# Mutations in a nanobody against MAK31

The target is MAK31, a subunit of the Kluyveromyces N-terminal acetyltransferase C complex.

Target sequence: MNNLSSVKLHDLLGQALYVTLSETRSLTGKLIAIDCKANLLLDEVVENNEGHVRRMGLVSVPFAAVSSVKIKKELVSQIQAMKASIHSQYG

Starting nanobody, numbered sequentially: QVQLAESGGGLVQPGGSLRLSCSASGGSGYLFFMGWYRQAPGKQRELVASILDAGGLITNYADSVKGRFTISRDNVEKRVYLEMNNLKPEDTAVYYCNAKSLTRSYWGQGTQVTVSS

Here is the predicted structure of the unmutated complex.
């Protein structure tokens, strides 16, 4: 099941994200907000930069700087199932 | 794979207007981010305007184009537009369409905009 149009960015609020910024830099953190400037506000951030790991706490990441966002496969399935259940309630 | 095709560039006099269009085809992922970058000779590529779908649409503009440029998108047709008004010689550049899904970033081939008297 890979209907990517059913998973929207706001569905990821409160969830752990793996965000790549470049080939050598990535962040893991919880998405707590998306602001009016299109920044992802991530909390409990851990950065990996060329193998160097550090904790950064709260970080604001412009979406334009994001190369990819990954989430656990189980979460994708849960979101898709929840949306299908809501749809069938109306239908 | 998503393919992006730009159109609408050209030569225009200062104070004139152009409308750039970018169409996306192919691929199955939703394009959450669509935007325009530009690159003038000898300069780094810069973000001009963007739209992010975060439940509502969030637009951003470079300071140098605020009030003159307007970005919009059509999710049904998978298009993004850049309406450029009151063009200035410093707007001269190759303009690139950019679109992002959660896992992939895509670029168009670029369209030349030249503002010259």
């Amino acid at each position: 099941m890979n209907n990517l149009s059913s998973v929207k960015l706001h569905d990821l609020l409160g969830q752990a994200l793996y965000v790549t910024l470049s080939e050598t830099r990535s962040l893991t953190g919880k998405l707590i907000a998306i602001d009016c400037k299109a920044n992802l506000l991530l909390d409990e951030v851990v950065e990996n930069n060329e193998g160097h790991v550090r904790r950064m706490g709260l970080v604001s990441v412009p979406f334009a700087a994001v190369s990819s966002v990954k989430i656990k496969k189980e979460l994708v399935s849960q979101i898709q199932a929840m949306k299908a259940s809501i749809h069938s309630q109306y239908g | 794979q998503v393919q992006l095709a730009e159109s609408g560039g050209g030569l225009v006099q200062p104070g004139g207007s152009l409308r750039l269009s970018c169409s996306a085809s192919g691929g199955s992922g939703y394009l959450f981010f669509m935007g325009w970058y530009r690159q003038a000779p000898g300069k780094q590529r810069e973000l001009v305007a963007s739209i992010l779908d975060a439940g509502g649409l969030i637009t951003n503009y470079a300071d140098s184009v605020k009030g003159r440029f307007t970005i919009s998108r059509d999710n049904v047709e998978k298009r993004v537009y850049l309406e450029m008004n009151n063009l200035k010689p410093e707007d001269t550049a190759v303009y690139y369409c950019n679109a992002k899904s959660l896992t992939r970033s895509y670029w168009g081939q670029g369209t030349q905009v030249t503002v010259s008297s």

Every structure here is computed, and the binding outcomes are judged from those models rather than measured.

## Y30H and L52F

This step ranks worse than the starting design, which remains the template. CDR1's Y30 lies against target K8, and CDR2's L52 against target L9, A38 and F63. The variant cannot be placed reliably. Phenylalanine may crowd that hydrophobic patch, but either mutation could be responsible.

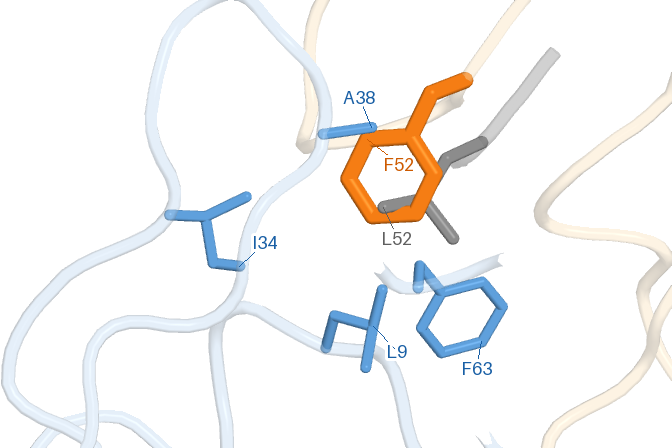
L52F near target L9, I34, A38 and F63, with the old side chain gray, the new one orange and target residues blue. Here and below, any dashes link polar atoms that lie close in one sampled model; some don't hold up in repeat predictions, and the text doesn't count them.

## K100R

K100R is predicted to impair binding severely. In CDR3, K100 rests against target F63 and A64 and hydrogen-bonds to the backbone of A64 and V66. Arginine keeps the charge but yields no dependable model, suggesting that the size and shape of lysine's tip matter.

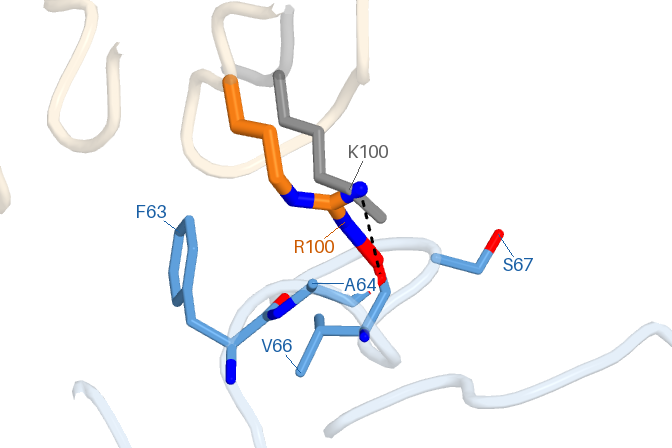
K100R beside target F63, A64, V66 and S67.

## F33V

The predicted effect of F33V is strongly negative. CDR1's F33 covers target F63 and A64, whereas the valine variant has no clear placement. Valine is probably too short to replace the ring.

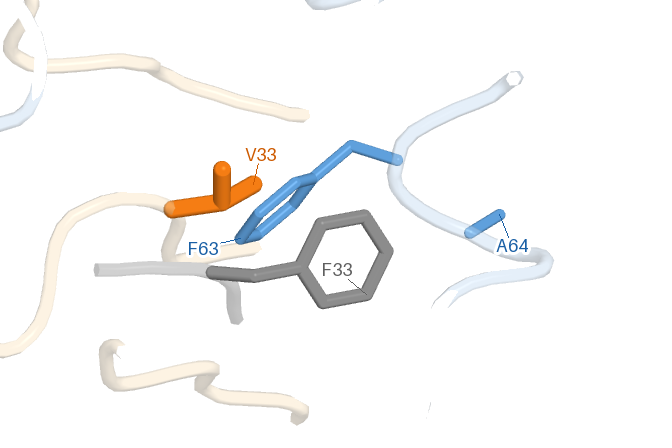
F33V with target F63 and A64.

## T103S

T103S ranks about level with the template and is not kept. This CDR3 threonine only grazes target S67, S68 and V69, and serine still brushes the latter two, so the missing methyl appears to matter little.

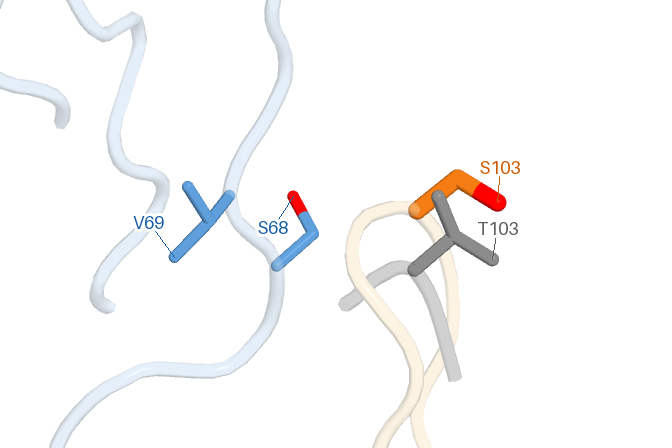
T103S next to target S68 and V69.

## G29S and F33W

These CDR1 mutations are predicted to improve binding and enter the template. G29 skims target L4, while S29 has no consistent contact. W33 keeps the contacts with target F63 and A64, perhaps covering them more fully, though the pair is not separated here. Binder I58 loses its contact with target K37, and framework N60 its hydrogen bond to that residue's backbone.

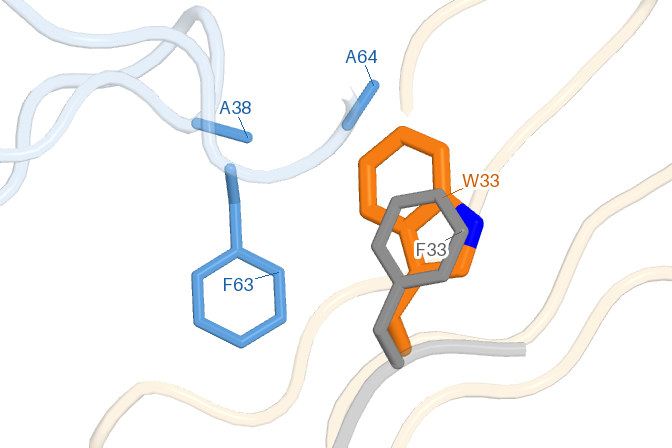
F33W near target A38, F63 and A64.

## L52S

L52S is expected to reduce affinity sharply. Leucine's contacts with target L9, A38 and F63 give way to an uncertain pose. A small polar serine probably leaves this hydrophobic patch unfilled.

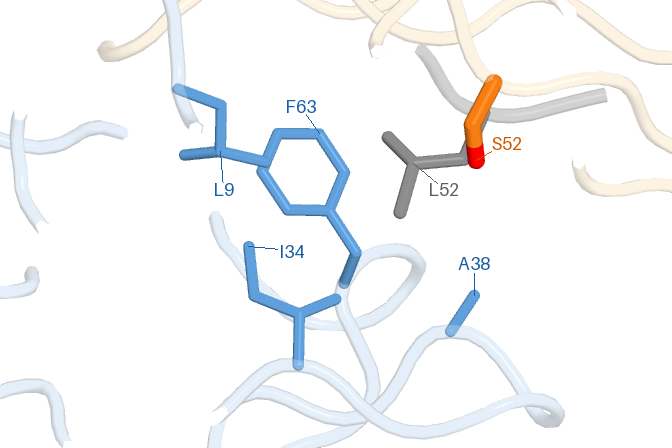
L52S, laid onto the earlier design's pose, with target L9, I34, A38 and F63.

## I58N and R104Q

Together, I58N and R104Q rank far worse. CDR2's I58 sits against target C36 and A38, while CDR3's R104 only brushes target S67. No reliable complex emerges. Losing isoleucine's nonpolar contact is a plausible cause, although it is not isolated.

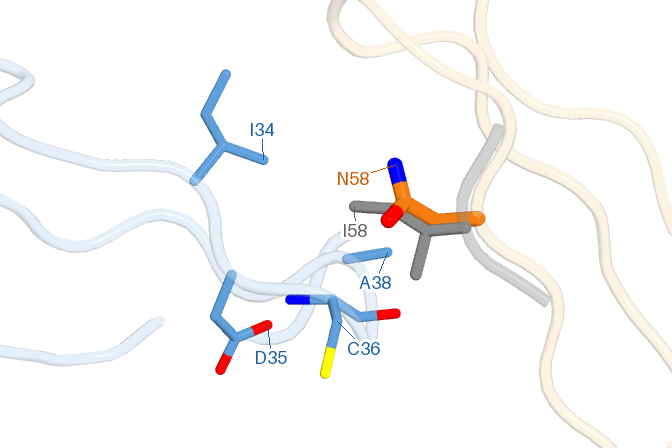
I58N beside target I34, D35, C36 and A38.

## F32Y and L102V

This pair has a strongly negative predicted effect. CDR1's F32 meets target K8 and L9. CDR3's L102 touches target L4 and V69, and also bonds to V69 backbone to backbone. The variant's placement is unresolved; either the added hydroxyl or the shorter valine could disturb the nonpolar packing.

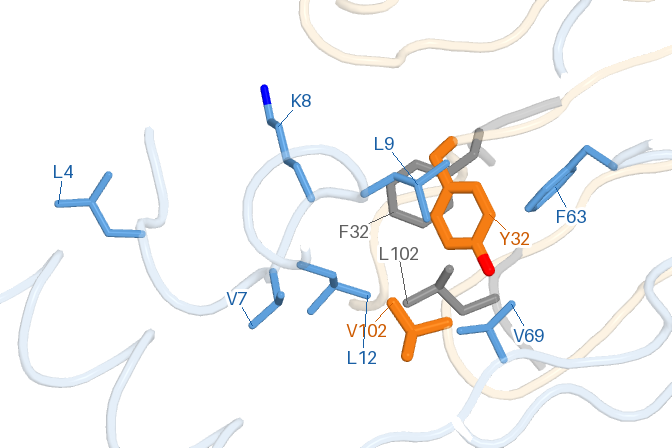
L102V and F32Y among target L4, V7, K8, L9, L12, F63 and V69.

## F32V

F32V is expected to enhance affinity and joins the template. The side chain trades target K8 and L9 for F63, and binder L102 gains contact with target V7. A compact hydrophobic residue may let the neighbouring loops settle more closely onto the target.

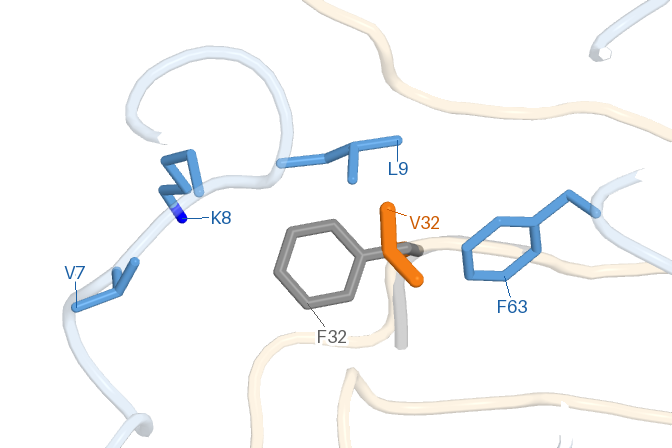
F32V with target V7, K8, L9 and F63.

## K100I

With K100I, the design ranks much worse. In this template, lysine touches target F63 and hydrogen-bonds to the backbone of F63, A64 and V66. Isoleucine contacts F63 and A64, but its side chain cannot donate hydrogen bonds. Given the arginine result, the site seems to need a donor of the right geometry.

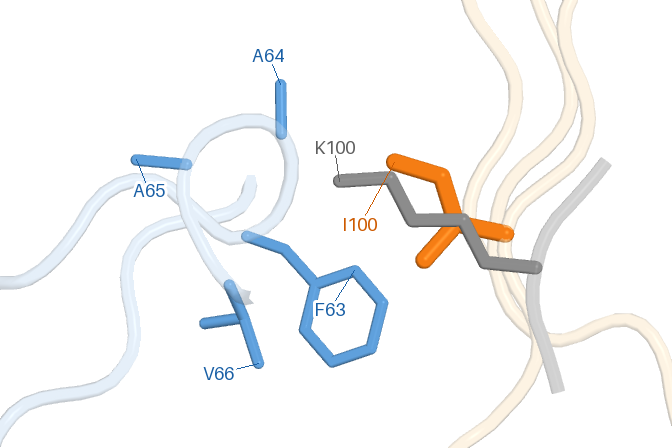
K100I beside target F63, A64, A65 and V66.

## Y30R and A54P

These mutations are predicted to impair binding greatly. Y30 leans on target K8 and CDR2's A54 on target I34, but the variant has no trustworthy pose. Arginine could repel K8, or proline could distort the loop.

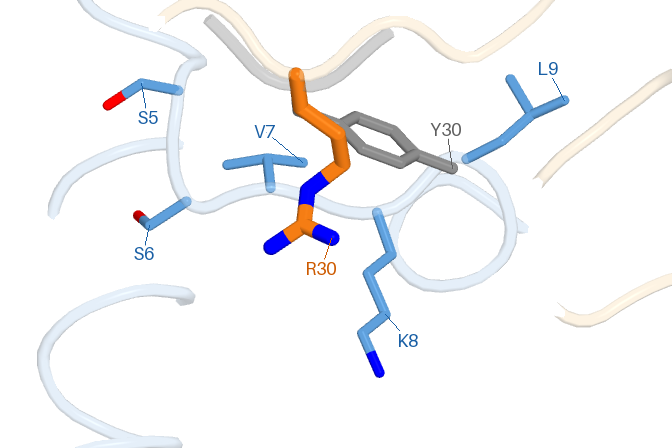
Y30R near target S5, S6, V7, K8 and L9.

## W33Y

W33Y ranks worse than the template. Tryptophan reaches target F63 and A64, while tyrosine retains only F63. Since phenylalanine reaches both, the hydroxyl may be what suits this nonpolar surface poorly.

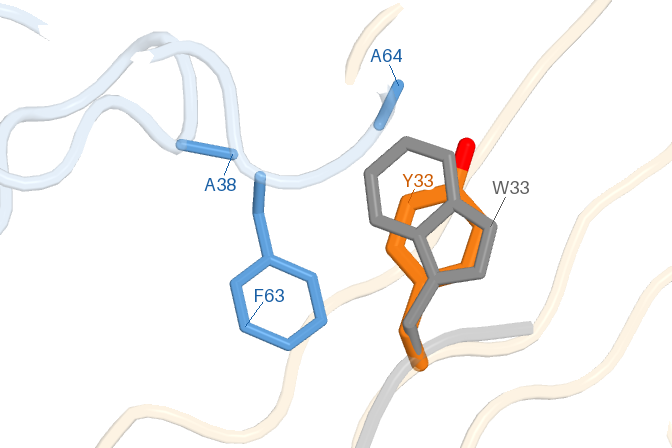
W33Y with target A38, F63 and A64.

## Y30D and G55S

The predicted effect of this pair is negative. Y30's contact with target K8 is replaced by one between D30 and target S5, with no salt bridge to K8. In CDR2, G55's backbone hydrogen bond to target H10 becomes simple packing by serine. Either loss could matter.

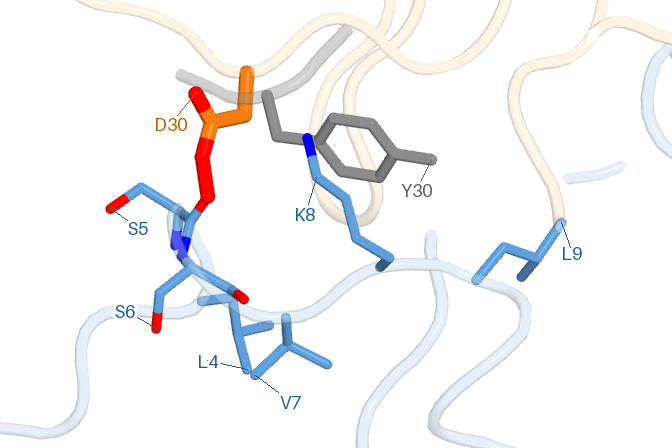
Y30D near target L4, S5, S6, V7, K8 and L9.

## V32L and D53W

A large reduction in affinity is expected from V32L with D53W. Leucine meets target F63 as valine does, and CDR2 position 53 only skims target L9 before and after. These contacts do not explain the drop.

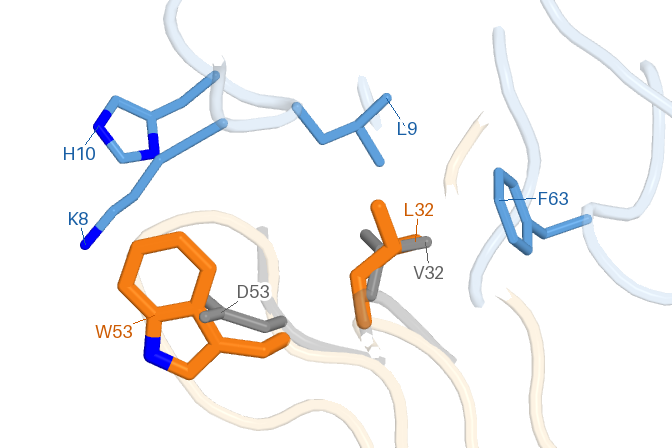
V32L and D53W with target K8, L9, H10 and F63.

## G55S and I58F

This combination ranks far below the template. G55 bonds to target H10 and I58 contacts target C36 and A38, but the variant cannot be positioned with confidence. The ring may be too bulky, though G55S also appears in the preceding Y30D pair and may contribute.

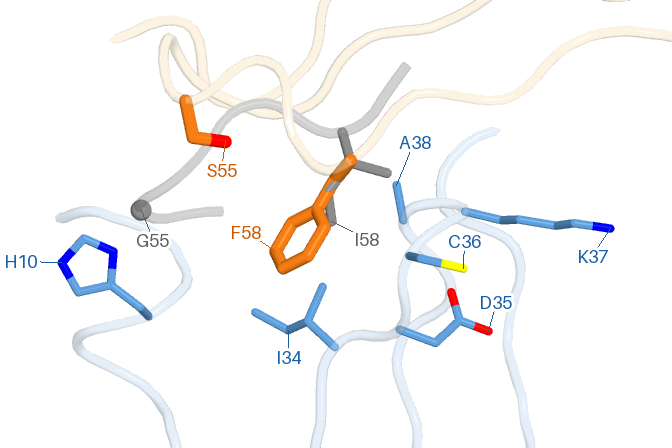
I58F and G55S near target H10, I34, D35, C36, K37 and A38.

## D53Y and K100W

D53Y with K100W is predicted to impair binding heavily. D53 has only glancing contact with target L9, whereas K100 bonds to the backbone of target F63, A64 and V66. The resulting pose is uncertain. Losing lysine is a likely cause, as both single replacements of it also rank far worse.

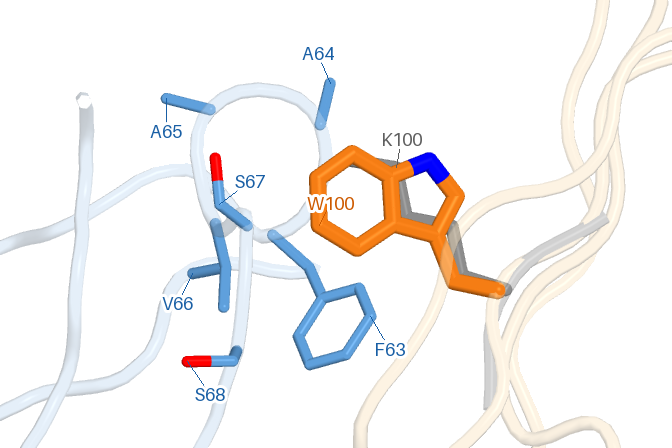
K100W, laid onto the earlier design's pose, with target F63 through S68.

## W33F and L57N

The predicted effect is about neutral, and the template stays. Phenylalanine covers target F63 and A64 as tryptophan does, and CDR2 position 57 makes no lasting contact in either form. Binder N60 regains its bond to the target K37 backbone, and binder K100 its packing against target A64. Tryptophan's advantage over phenylalanine is therefore uncertain.

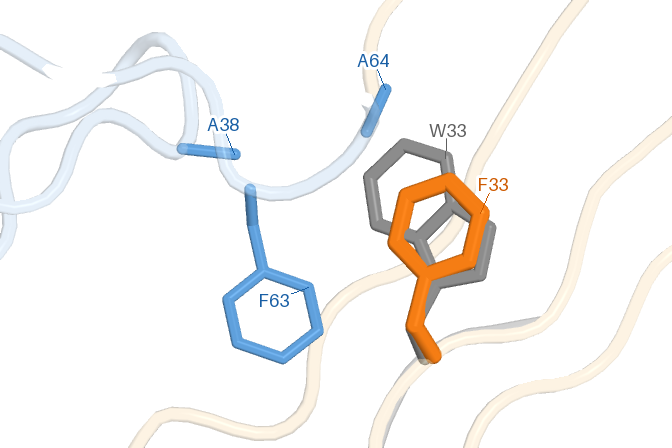
W33F beside target A38, F63 and A64.

## S101T and T103S

These CDR3 mutations rank better and are carried forward. Neither residue at 101 steadily touches the target. Position 103 keeps light contact with target S67 and S68 but leaves L4 and V69, while binder Y30 gains a hydrogen bond to the target L9 backbone. The benefit may be indirect, through loop shape. T103S alone is neutral on an earlier template, which hints at S101T without isolating it.

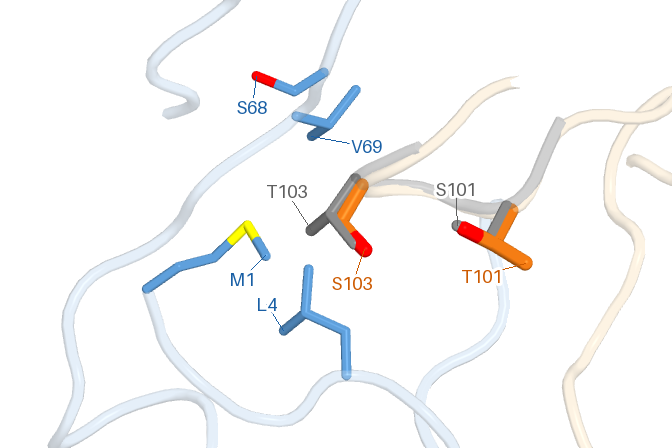
T103S and S101T near target M1, L4, S68 and V69.

## I58R

I58R is expected to reduce affinity. Arginine keeps isoleucine's contact with target C36 and adds hydrogen bonds to the backbone of target I34 and D35, but gives up A38. Binder N60 also loses its bond to the target C36 backbone and its contact with K37. The new bonds apparently do not compensate.

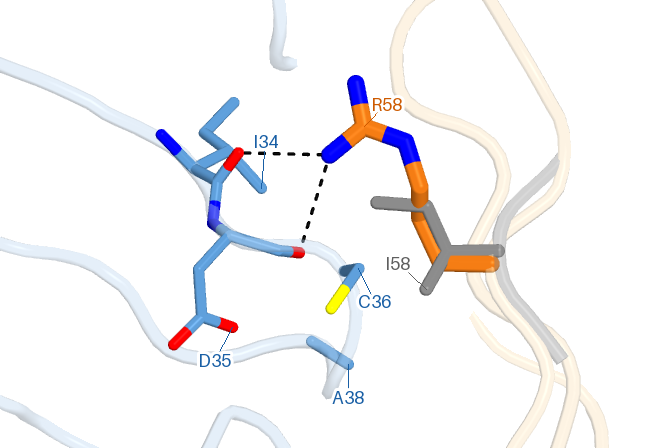
I58R with target I34, D35, C36 and A38.

## The resulting design

The best design carries G29S, F32V, F33W, S101T and T103S. It ranks far better than the start, and its interface is predicted with confidence.

Final sequence: QVQLAESGGGLVQPGGSLRLSCSASGGSSYLVWMGWYRQAPGKQRELVASILDAGGLITNYADSVKGRFTISRDNVEKRVYLEMNNLKPEDTAVYYCNAKTLSRSYWGQGTQVTVSS

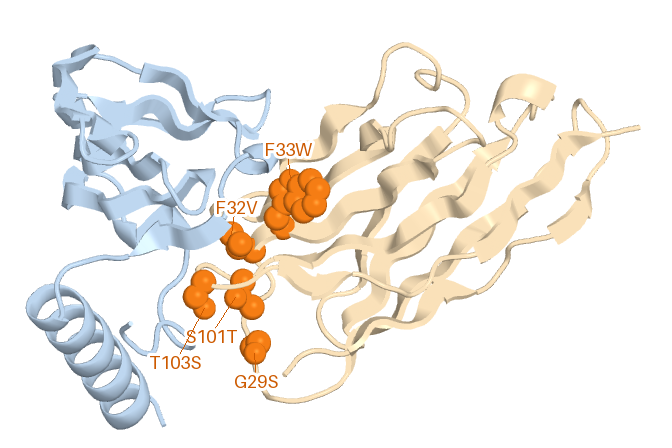
The final complex, with the target pale blue, the binder pale orange and side chains that differ from the start as orange spheres.

## What the predictions favor against MAK31

The predictions favor hydrophobic side chains of fitting size around target L9, A38, F63 and A64. That means valine at binder position 32, tryptophan or phenylalanine at 33, and leucine at 52. Isoleucine at 58 suits target C36 and A38.

Hydrogen bonds to the target backbone complement this packing. Binder K100 bonds to F63, A64 and V66, binder L102 to V69, binder Y30 to L9, and binder N60 to C36. The backbone of binder G55 bonds to target H10. Y30, A54, G55 and L102 seem worth keeping, although they are only changed in pairs. Framework K66 lies near the like-charged target K37, a possible repulsion that remains untested.

The models argue against replacing K100, even with arginine, and against valine or tyrosine at 33, serine at 52 and arginine at 58. Large aromatics at 53 appear only in pairs that rank far worse, so they too call for caution.